# Side-chain swaps in a nanobody against a CRM domain-containing protein

The starting design was a 122-residue nanobody modelled against a CRM domain-containing protein. Every structure and binding effect described here was computed rather than measured.

Target sequence: MSIVLTSAQNRFLRGQAHDLKALLQTGGKGVTPAFVAELEDVLERHELIKVKVAAEDRETRDALIAEIIEHTGCALVQRIGHVAILYRPSKEKRQIVLPRG

Starting nanobody: QVQLVESGGGSVQPGGSLRLSCVVSGYTSSVKYIGWFRQVPGKGLEWVSGISIVGGRTYYADSVKGRFTISQDNAKNTVYLQMNSLKPEDTAMYYCAALKYNEDENIFKRYWGKGTQVTVSS

Modelled complex:
């Protein structure tokens, strides 16, 4: 199940993400089990990350992002071109404190 | 507004087969992924299988690999889950869910069906 963010929470996270570098990129095989496992680890450690989504067109890009959301339960904070900004709170150690509203 | 209607559930004996259908209607543009989930009373939702609408990539939980097959018929806006070699532990309410990308908000929204019951028992 994916996380639902309020508008204020989304805006806050976009600000937090501004200076982040992309940590992962999908490969030619797309959203594989291996990629999902790596993404799970990175989301757990960092909570808020950027991922490059390698795709030839916007339809494929958006489909790959949907696959990421479905298999990790993260929220899409923002998409800028082929970069997806993703958020999922850590199960073990929360780091980012979201605004209430 | 995306609406999803499941059908095809029922009662079968172990080893039997069922085919679930998920008819997707309404504003279906930008629906990118259809998934099947199941729920046993008192337990959380379990993801079962999914299909990426663009490119047709299919995915399965380990518990159903080799027994279940997800497919789509784009002409009918329908996603199917063929369930073979059914076991008592497959007994659950089965839901289909769509992930649709909302361009204005830059988020994905999830839409759920009402569910269809599958019961596998002697």
């Amino acid at each position: 199940m994916s996380i639902v963010l309020t508008s204020a929470q989304n805006r806050f996270l976009r600000g937090q993400a501004h200076d982040l570098k992309a940590l992962l990129q999908t490969g030619g095989k797309g959203v594989t089990p291996a990629f999902v496992a790596e993404l799970e680890d990175v989301l757990e450690r960092h909570e808020l990350i950027k991922v490059k989504v390698a795709a030839e067109d916007r339809e494929t890009r958006d489909a790959l992002i949907a696959e990421i959301i479905e298999h990790t339960g993260c929220a899409l904070v923002q998409r800028i071109g082929h970069v997806a900004i993703l958020y999922r709170p850590s199960k073990e150690k929360r780091q980012i404190v979201l605004p209430r509203g | 507004q995306v609406q999803l209607v499941e059908s095809g559930g029922g009662s079968v004996q172990p080893g039997g087969s069922l085919r679930l259908s998920c008819v997707v209607s309404g504003y279906t543009s930008s629906v990118k992924y259809i998934g099947w989930f199941r729920q046993v009373p008192g337990k959380g939702l379990e993801w079962v299988s999914g299909i990426s609408i663009v490119g047709g990539r299919t995915y399965y939980a380990d518990s159903v690999k080799g027994r279940f097959t997800i497919s789509q018929d784009n002409a009918k806006n329908t996603v199917y889950l063929q369930m073979n070699s059914l076991k008592p532990e497959d007994t659950a309410m089965y839901y289909c869910a769509a992930l649709k990308y909302n361009e204005d908000e830059n988020i994905f929204k999830r839409y759920w069906g009402k569910g269809t019951q599958v019961t596998v028992s002697s």

With each chain numbered sequentially, the nanobody sat along the target helix running from Arg58 to His71. Its CDR1 and CDR2 loops met the helix's acidic side chains, including target Glu59, Glu67 and Glu70. CDR3 covered a nonpolar patch formed by target Ile65, Ala66, Ile69 and the neighbouring strand's Leu76.

## Round 1: Leu99Phe, Phe108Tyr and Arg110Tyr

In CDR3, Leu99 touched target Ala66 and Ile69, Phe108 covered the nonpolar patch, and Arg110 formed a salt bridge with target Glu70. With all three swapped, interaction was predicted to be strongly disfavoured. No reliable pose emerged. Crowding or the lost charge pair may have contributed, but the swaps could not be judged separately.

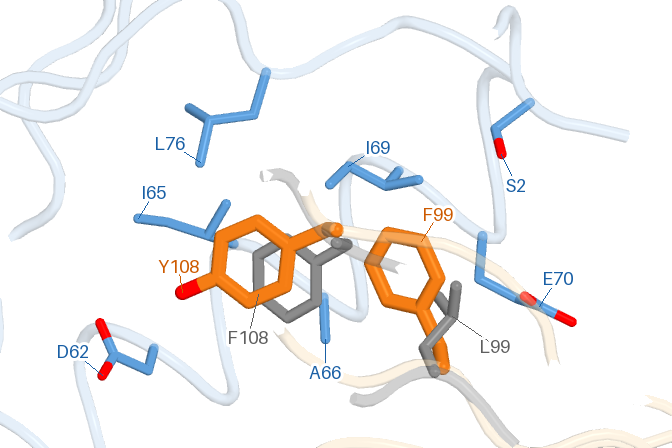
Phe108Tyr and Leu99Phe overlaid on the earlier pose near target Ala66, Ile69 and Leu76, with old side chains gray, new ones orange and target residues blue. Here and below, any dashes link polar atoms that lie close in one sampled model; some don't hold up in repeat predictions, and the text doesn't count them.

## Round 2: Tyr33Phe

Tyr33 in CDR1 lay against target Glu67 and Glu70 and hydrogen-bonded to His71. Predicted binding with Tyr33Phe held, and the swap was not kept. The phenylalanine touched the same residues without that bond, while framework Trp47 gained one to target Glu70. The hydroxyl appeared dispensable.

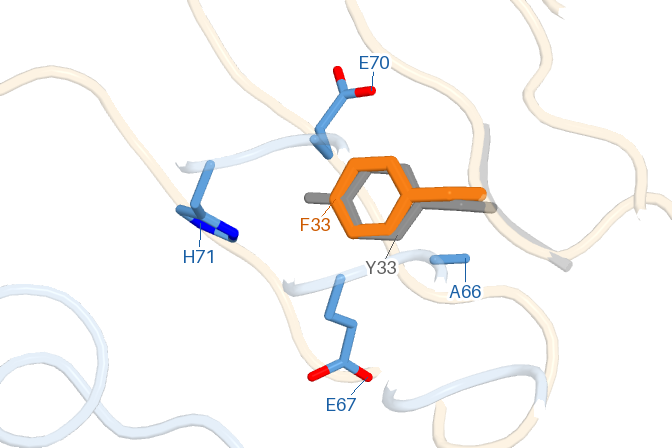
Tyr33Phe beside target Glu67, Glu70 and His71.

## Round 3: Tyr33Lys, Leu99Pro and Phe108Tyr

These swaps replaced the CDR1 ring beside target Glu67 and Glu70 and two CDR3 residues on the nonpolar patch. If all were made, binding was expected to be far poorer. The variant could not be placed with confidence. Proline may have distorted CDR3, although no single cause was isolated.

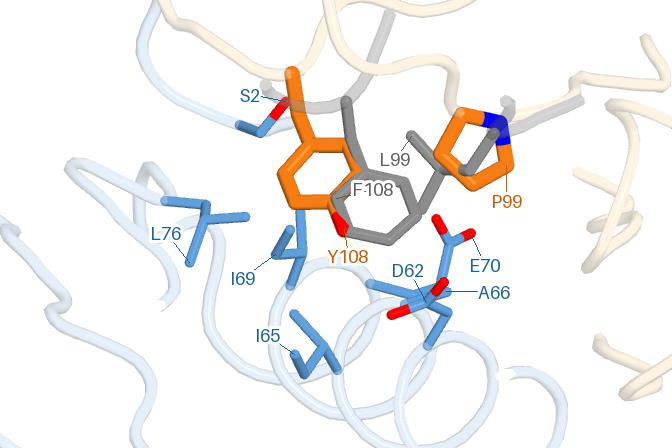
Phe108Tyr and Leu99Pro overlaid on the earlier pose near target Ile65, Ala66, Ile69 and Leu76.

## Round 4: Tyr59Trp

Tyr59 in CDR2 hydrogen-bonded to target Glu67 and rested against His71. Computation marked Tyr59Trp as probably a better binder, and it became the best design so far. Tryptophan gave up the Glu67 contact but kept His71 and reached target Val31, Pro33 and Val36. The broader ring plausibly buried more nonpolar surface.

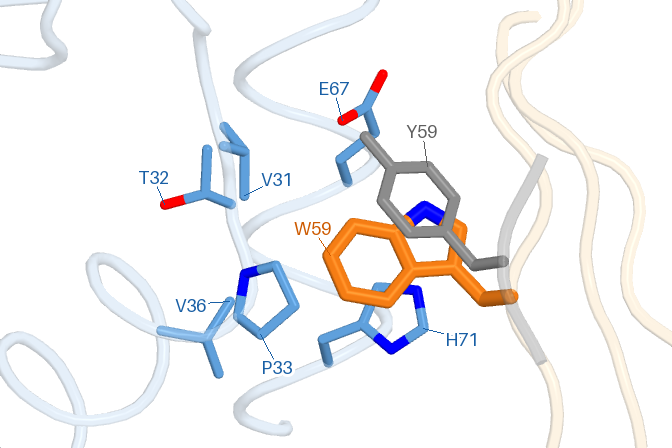
Tyr59Trp among target Val31, Pro33, Val36 and His71.

## Round 5: Leu99Tyr

Leu99 in CDR3 now contacted target Ala66, Ile69 and Glu70. With Leu99Tyr, modelled binding came out much weaker than for the best design so far. No dependable pose was found, suggesting that the space against the helix suited a compact aliphatic side chain better than a rigid ring.

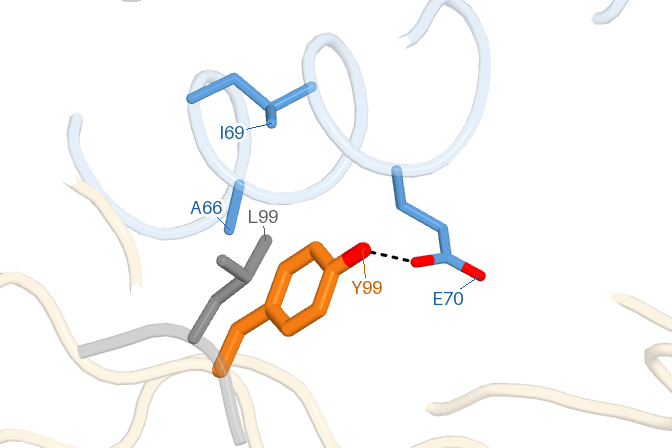
Leu99Tyr with target Ala66, Ile69 and Glu70.

## Round 6: Val54Tyr, Leu99Phe and Tyr101Ser

Val54 in CDR2 touched target Glu59 and Ala63. In CDR3, Leu99 sat against the helix, while Tyr101 contacted target Asp62 and Leu76 and hydrogen-bonded to Arg79. Under this variant, predicted interaction was heavily disfavoured. Its placement was unresolved. A ring at binder position 99 was again a suspect, but the other swaps could also have been responsible.

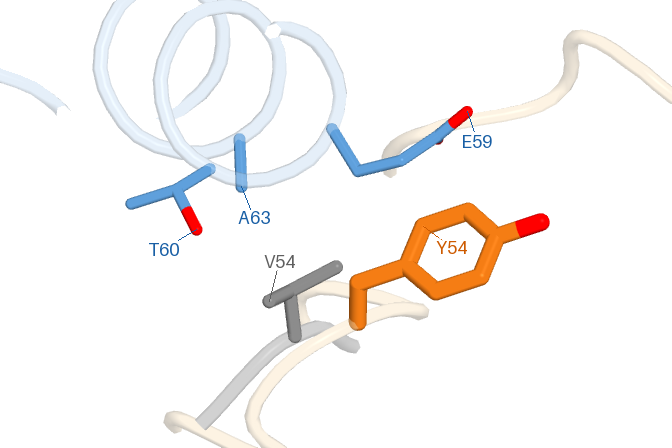
Val54Tyr near target Glu59, Thr60 and Ala63.

## Round 7: Lys32Tyr

Lys32 in CDR1 lay against target Asp62, Ala63 and Ala66, no longer making its initial salt bridge to Glu59. Predicted binding with Lys32Tyr improved greatly, and the swap was carried forward. Tyrosine covered target Glu59, Asp62 and Ala63 and hydrogen-bonded to Asp62. A flat ring probably fitted this surface better than a flexible charged chain. Elsewhere, binder Trp59 traded target Val31 and Pro33 for Glu67.

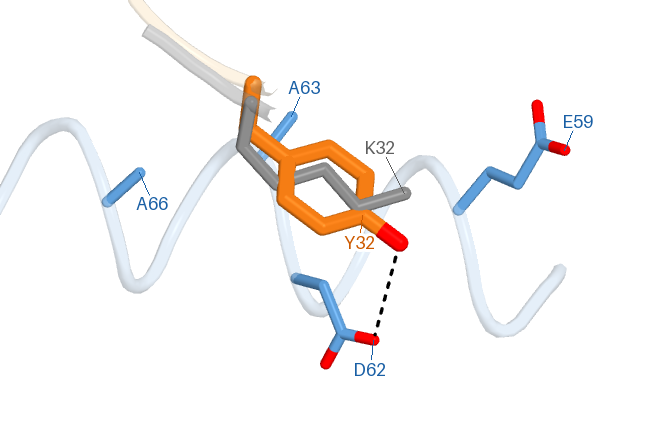
Lys32Tyr beside target Glu59, Asp62, Ala63 and Ala66.

## Round 8: Ser52Arg

Ser52 in CDR2 touched and hydrogen-bonded to target Glu67. Once Ser52Arg was made, binding was expected to be much poorer. Arginine formed a salt bridge with that glutamate and reached target Ala63, so the contacts did not explain the loss. The position may have been too confined for a long side chain.

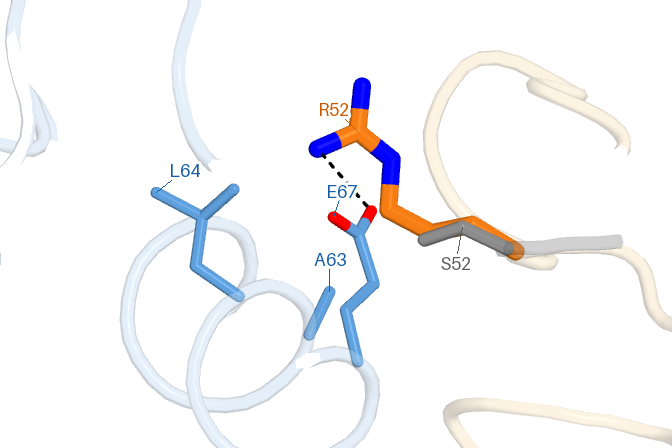
Ser52Arg near target Ala63, Leu64 and Glu67.

## Round 9: Phe108Thr

Phe108 in CDR3 spanned target Ile65, Ala66, Ile69 and Leu76. The prediction for Phe108Thr was a far worse binder. No trustworthy pose was obtained, probably because a short, partly polar side chain could not cover the patch.

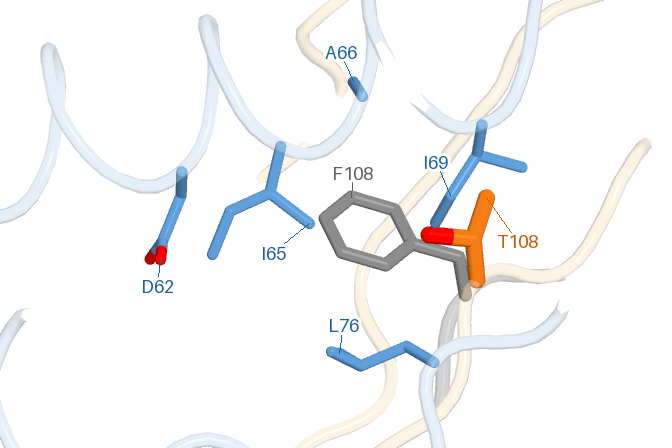
Phe108Thr overlaid on the earlier pose near target Ile65, Ala66, Ile69 and Leu76.

## Round 10: Tyr33Arg

Tyr33 in CDR1 contacted target Glu67, Glu70 and His71, hydrogen-bonding to the last. With Tyr33Arg, computed binding came out far weaker than for the best design so far. Arginine paired with target Glu70 but left His71, and binder Tyr32, Ser52 and Val54 each lost a contact with the helix. The salt bridge apparently could not replace the ring's fit.

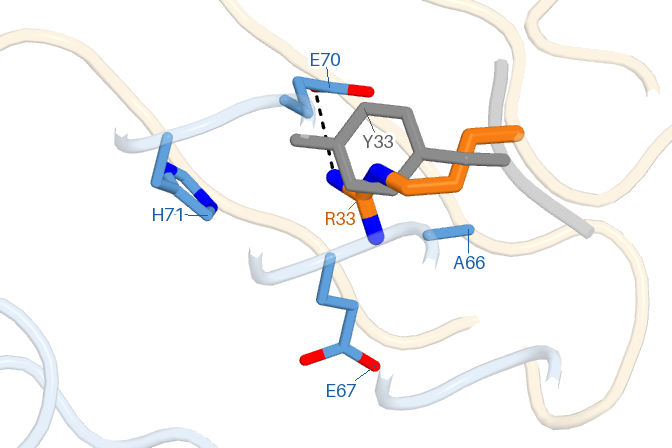
Tyr33Arg beside target Ala66, Glu67, Glu70 and His71.

## Round 11: Gly55Phe, Trp59Arg and Asn106Gly

Gly55 in CDR2 and Asn106 in CDR3 had no consistent target contacts, while Trp59 touched target Glu67 and His71. Under this variant, interaction was predicted to be favoured, and all three swaps were kept.

Phe55 lay across target Thr60, Ala63, Leu64 and Glu67. Arg59 stayed against target His71 and hydrogen-bonded to the Glu70 backbone, while Gly106 only grazed target Arg14 and the strand from Leu76 to Gln78. Binder Tyr33 and Trp47 lost contact with target His71. The added helix coverage was a plausible benefit, but no swap could be credited individually.

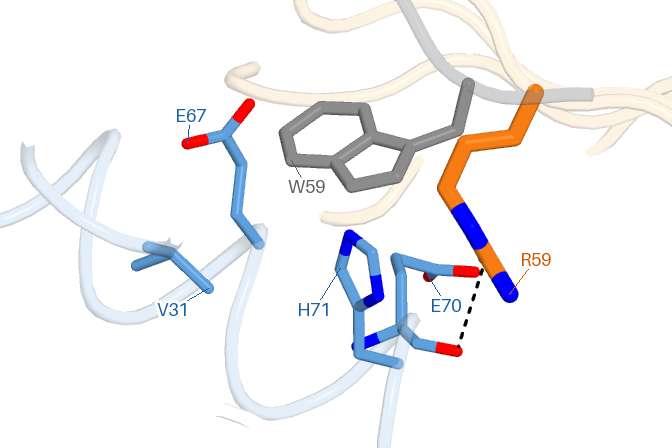
Trp59Arg near target Glu67, Glu70 and His71.

## Round 12: Tyr101Asp, Glu103Asp and Gly106Phe

In CDR3, Tyr101 touched target Leu76 and Arg79, Glu103 formed a salt bridge with target Arg58, and Gly106 skimmed the surface. Predicted binding with these swaps worsened sharply.

Asp101 paired with target Arg79 but sat near the like-charged Asp62. The shorter Asp103 lost its salt bridge, and Phe106 met target Arg14 and Gln78. Binder Tyr32 and Arg59 also lost their hydrogen bonds. Repulsion and lost contacts together may have outweighed the gains.

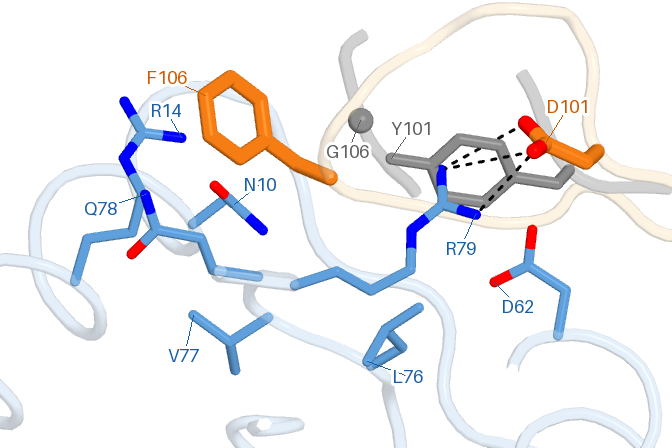
Tyr101Asp and Gly106Phe near target Arg14, Asp62, Gln78 and Arg79.

## Round 13: Tyr32Phe

Tyr32 in CDR1 covered target Glu59, Asp62 and Ala63 and hydrogen-bonded to Asp62. If Tyr32Phe was made, binding was expected to be comparable, and tyrosine was retained. Phenylalanine covered the same residues without the bond, suggesting that the ring supplied most of the benefit in round 7.

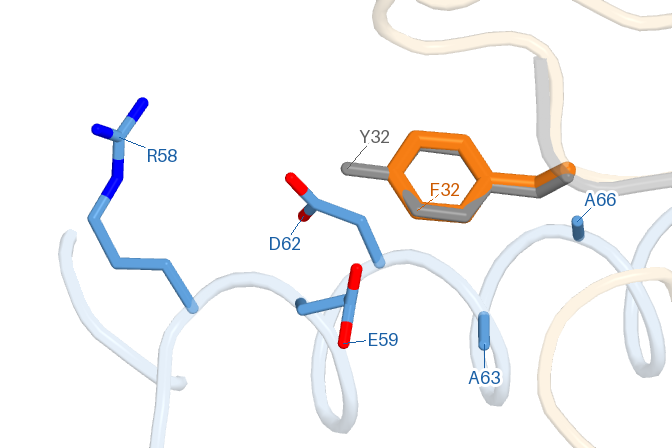
Tyr32Phe beside target Glu59, Asp62 and Ala63.

## Round 14: Phe108Thr

Phe108 in CDR3 now touched target Asp62 as well as the nonpolar patch. In this background, Phe108Thr was computed to be a much worse binder. The pose shifted, threonine only brushed target Ile69 and Leu76, and binder Tyr32 lost its hydrogen bond. This suggested that the ring helped hold the nanobody in place.

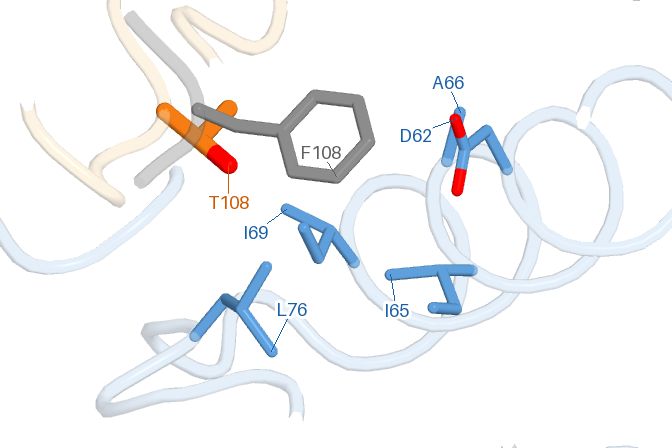
Phe108Thr near target Asp62, Ile65, Ile69 and Leu76.

## Round 15: Phe108Trp

The same CDR3 phenylalanine, spanning target Asp62, Ile65, Ala66, Ile69 and Leu76, was replaced by a larger ring. With Phe108Trp, predicted binding came out much weaker than for the best design so far. Tryptophan touched the same residues, so contacts alone gave no explanation. Its bulk or shape may have strained the fit.

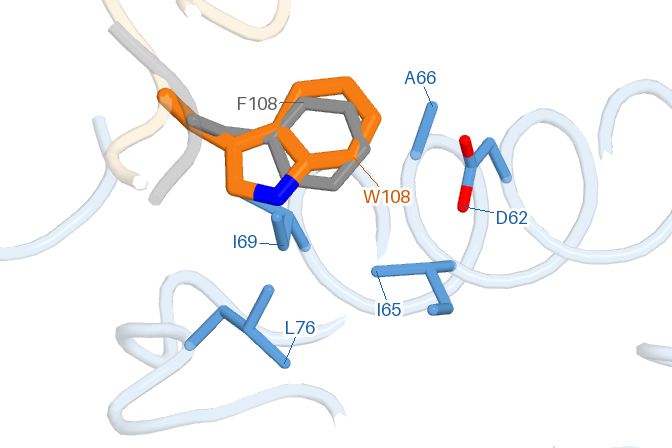
Phe108Trp with target Asp62, Ile65, Ala66, Ile69 and Leu76.

## Round 16: Ser52Val

Ser52 in CDR2 rested against target Glu67. Under the Ser52Val variant, modelled interaction was disfavoured. Valine kept that contact and binder Arg57 gained one with the same glutamate, but binder Phe55 lost it, and Arg59 lost its hydrogen bond to the target backbone. As with arginine, extra bulk may have been hard to accommodate.

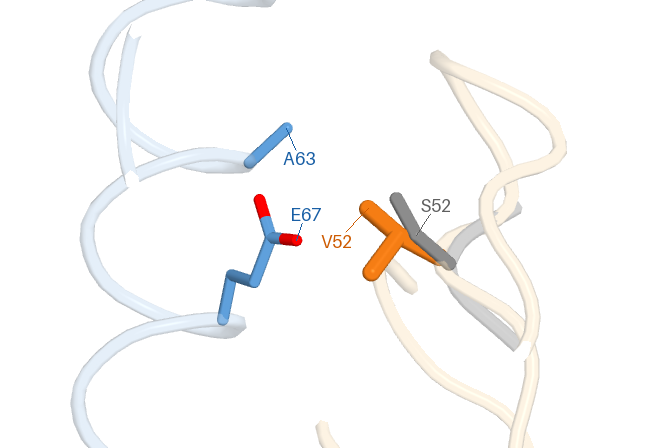
Ser52Val near target Ala63 and Glu67.

## What the predictions favoured

The best design overall came from round 11 and carried Lys32Tyr, Gly55Phe, Tyr59Arg (by way of tryptophan) and Asn106Gly. It was predicted to bind far better than the start, with a confidently modelled interface.

Final nanobody: QVQLVESGGGSVQPGGSLRLSCVVSGYTSSVYYIGWFRQVPGKGLEWVSGISIVFGRTRYADSVKGRFTISQDNAKNTVYLQMNSLKPEDTAMYYCAALKYNEDEGIFKRYWGKGTQVTVSS

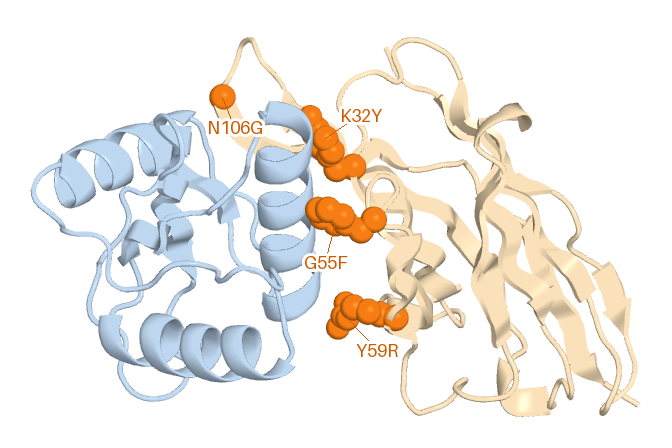
The final complex, with the target pale blue, the binder pale orange and side chains that differ from the start as orange spheres.

The predictions favoured close-fitting rings and nonpolar side chains along the target helix. Binder Leu99 and Phe108 suited the patch around target Ala66 and Ile69, where tyrosine at 99 and either threonine or tryptophan at 108 were costly. Binder positions 32 and 33 accepted tyrosine or phenylalanine, while position 52 did best with small, polar serine.

Binder Phe55 and Arg59 extended along the helix, though they were favoured only as part of a combined change with Gly106. Salt bridges from binder Arg57, Glu103 and Arg110 to target Glu67, Arg58 and Glu70, respectively, were present but never tested alone.

The predictions argued against resizing the CDR3 anchors or adding positive charge simply because the helix was acidic. Arginine at binder position 33 or 52 formed a salt bridge yet sharply weakened predicted binding, suggesting that fit mattered more than charge at those positions.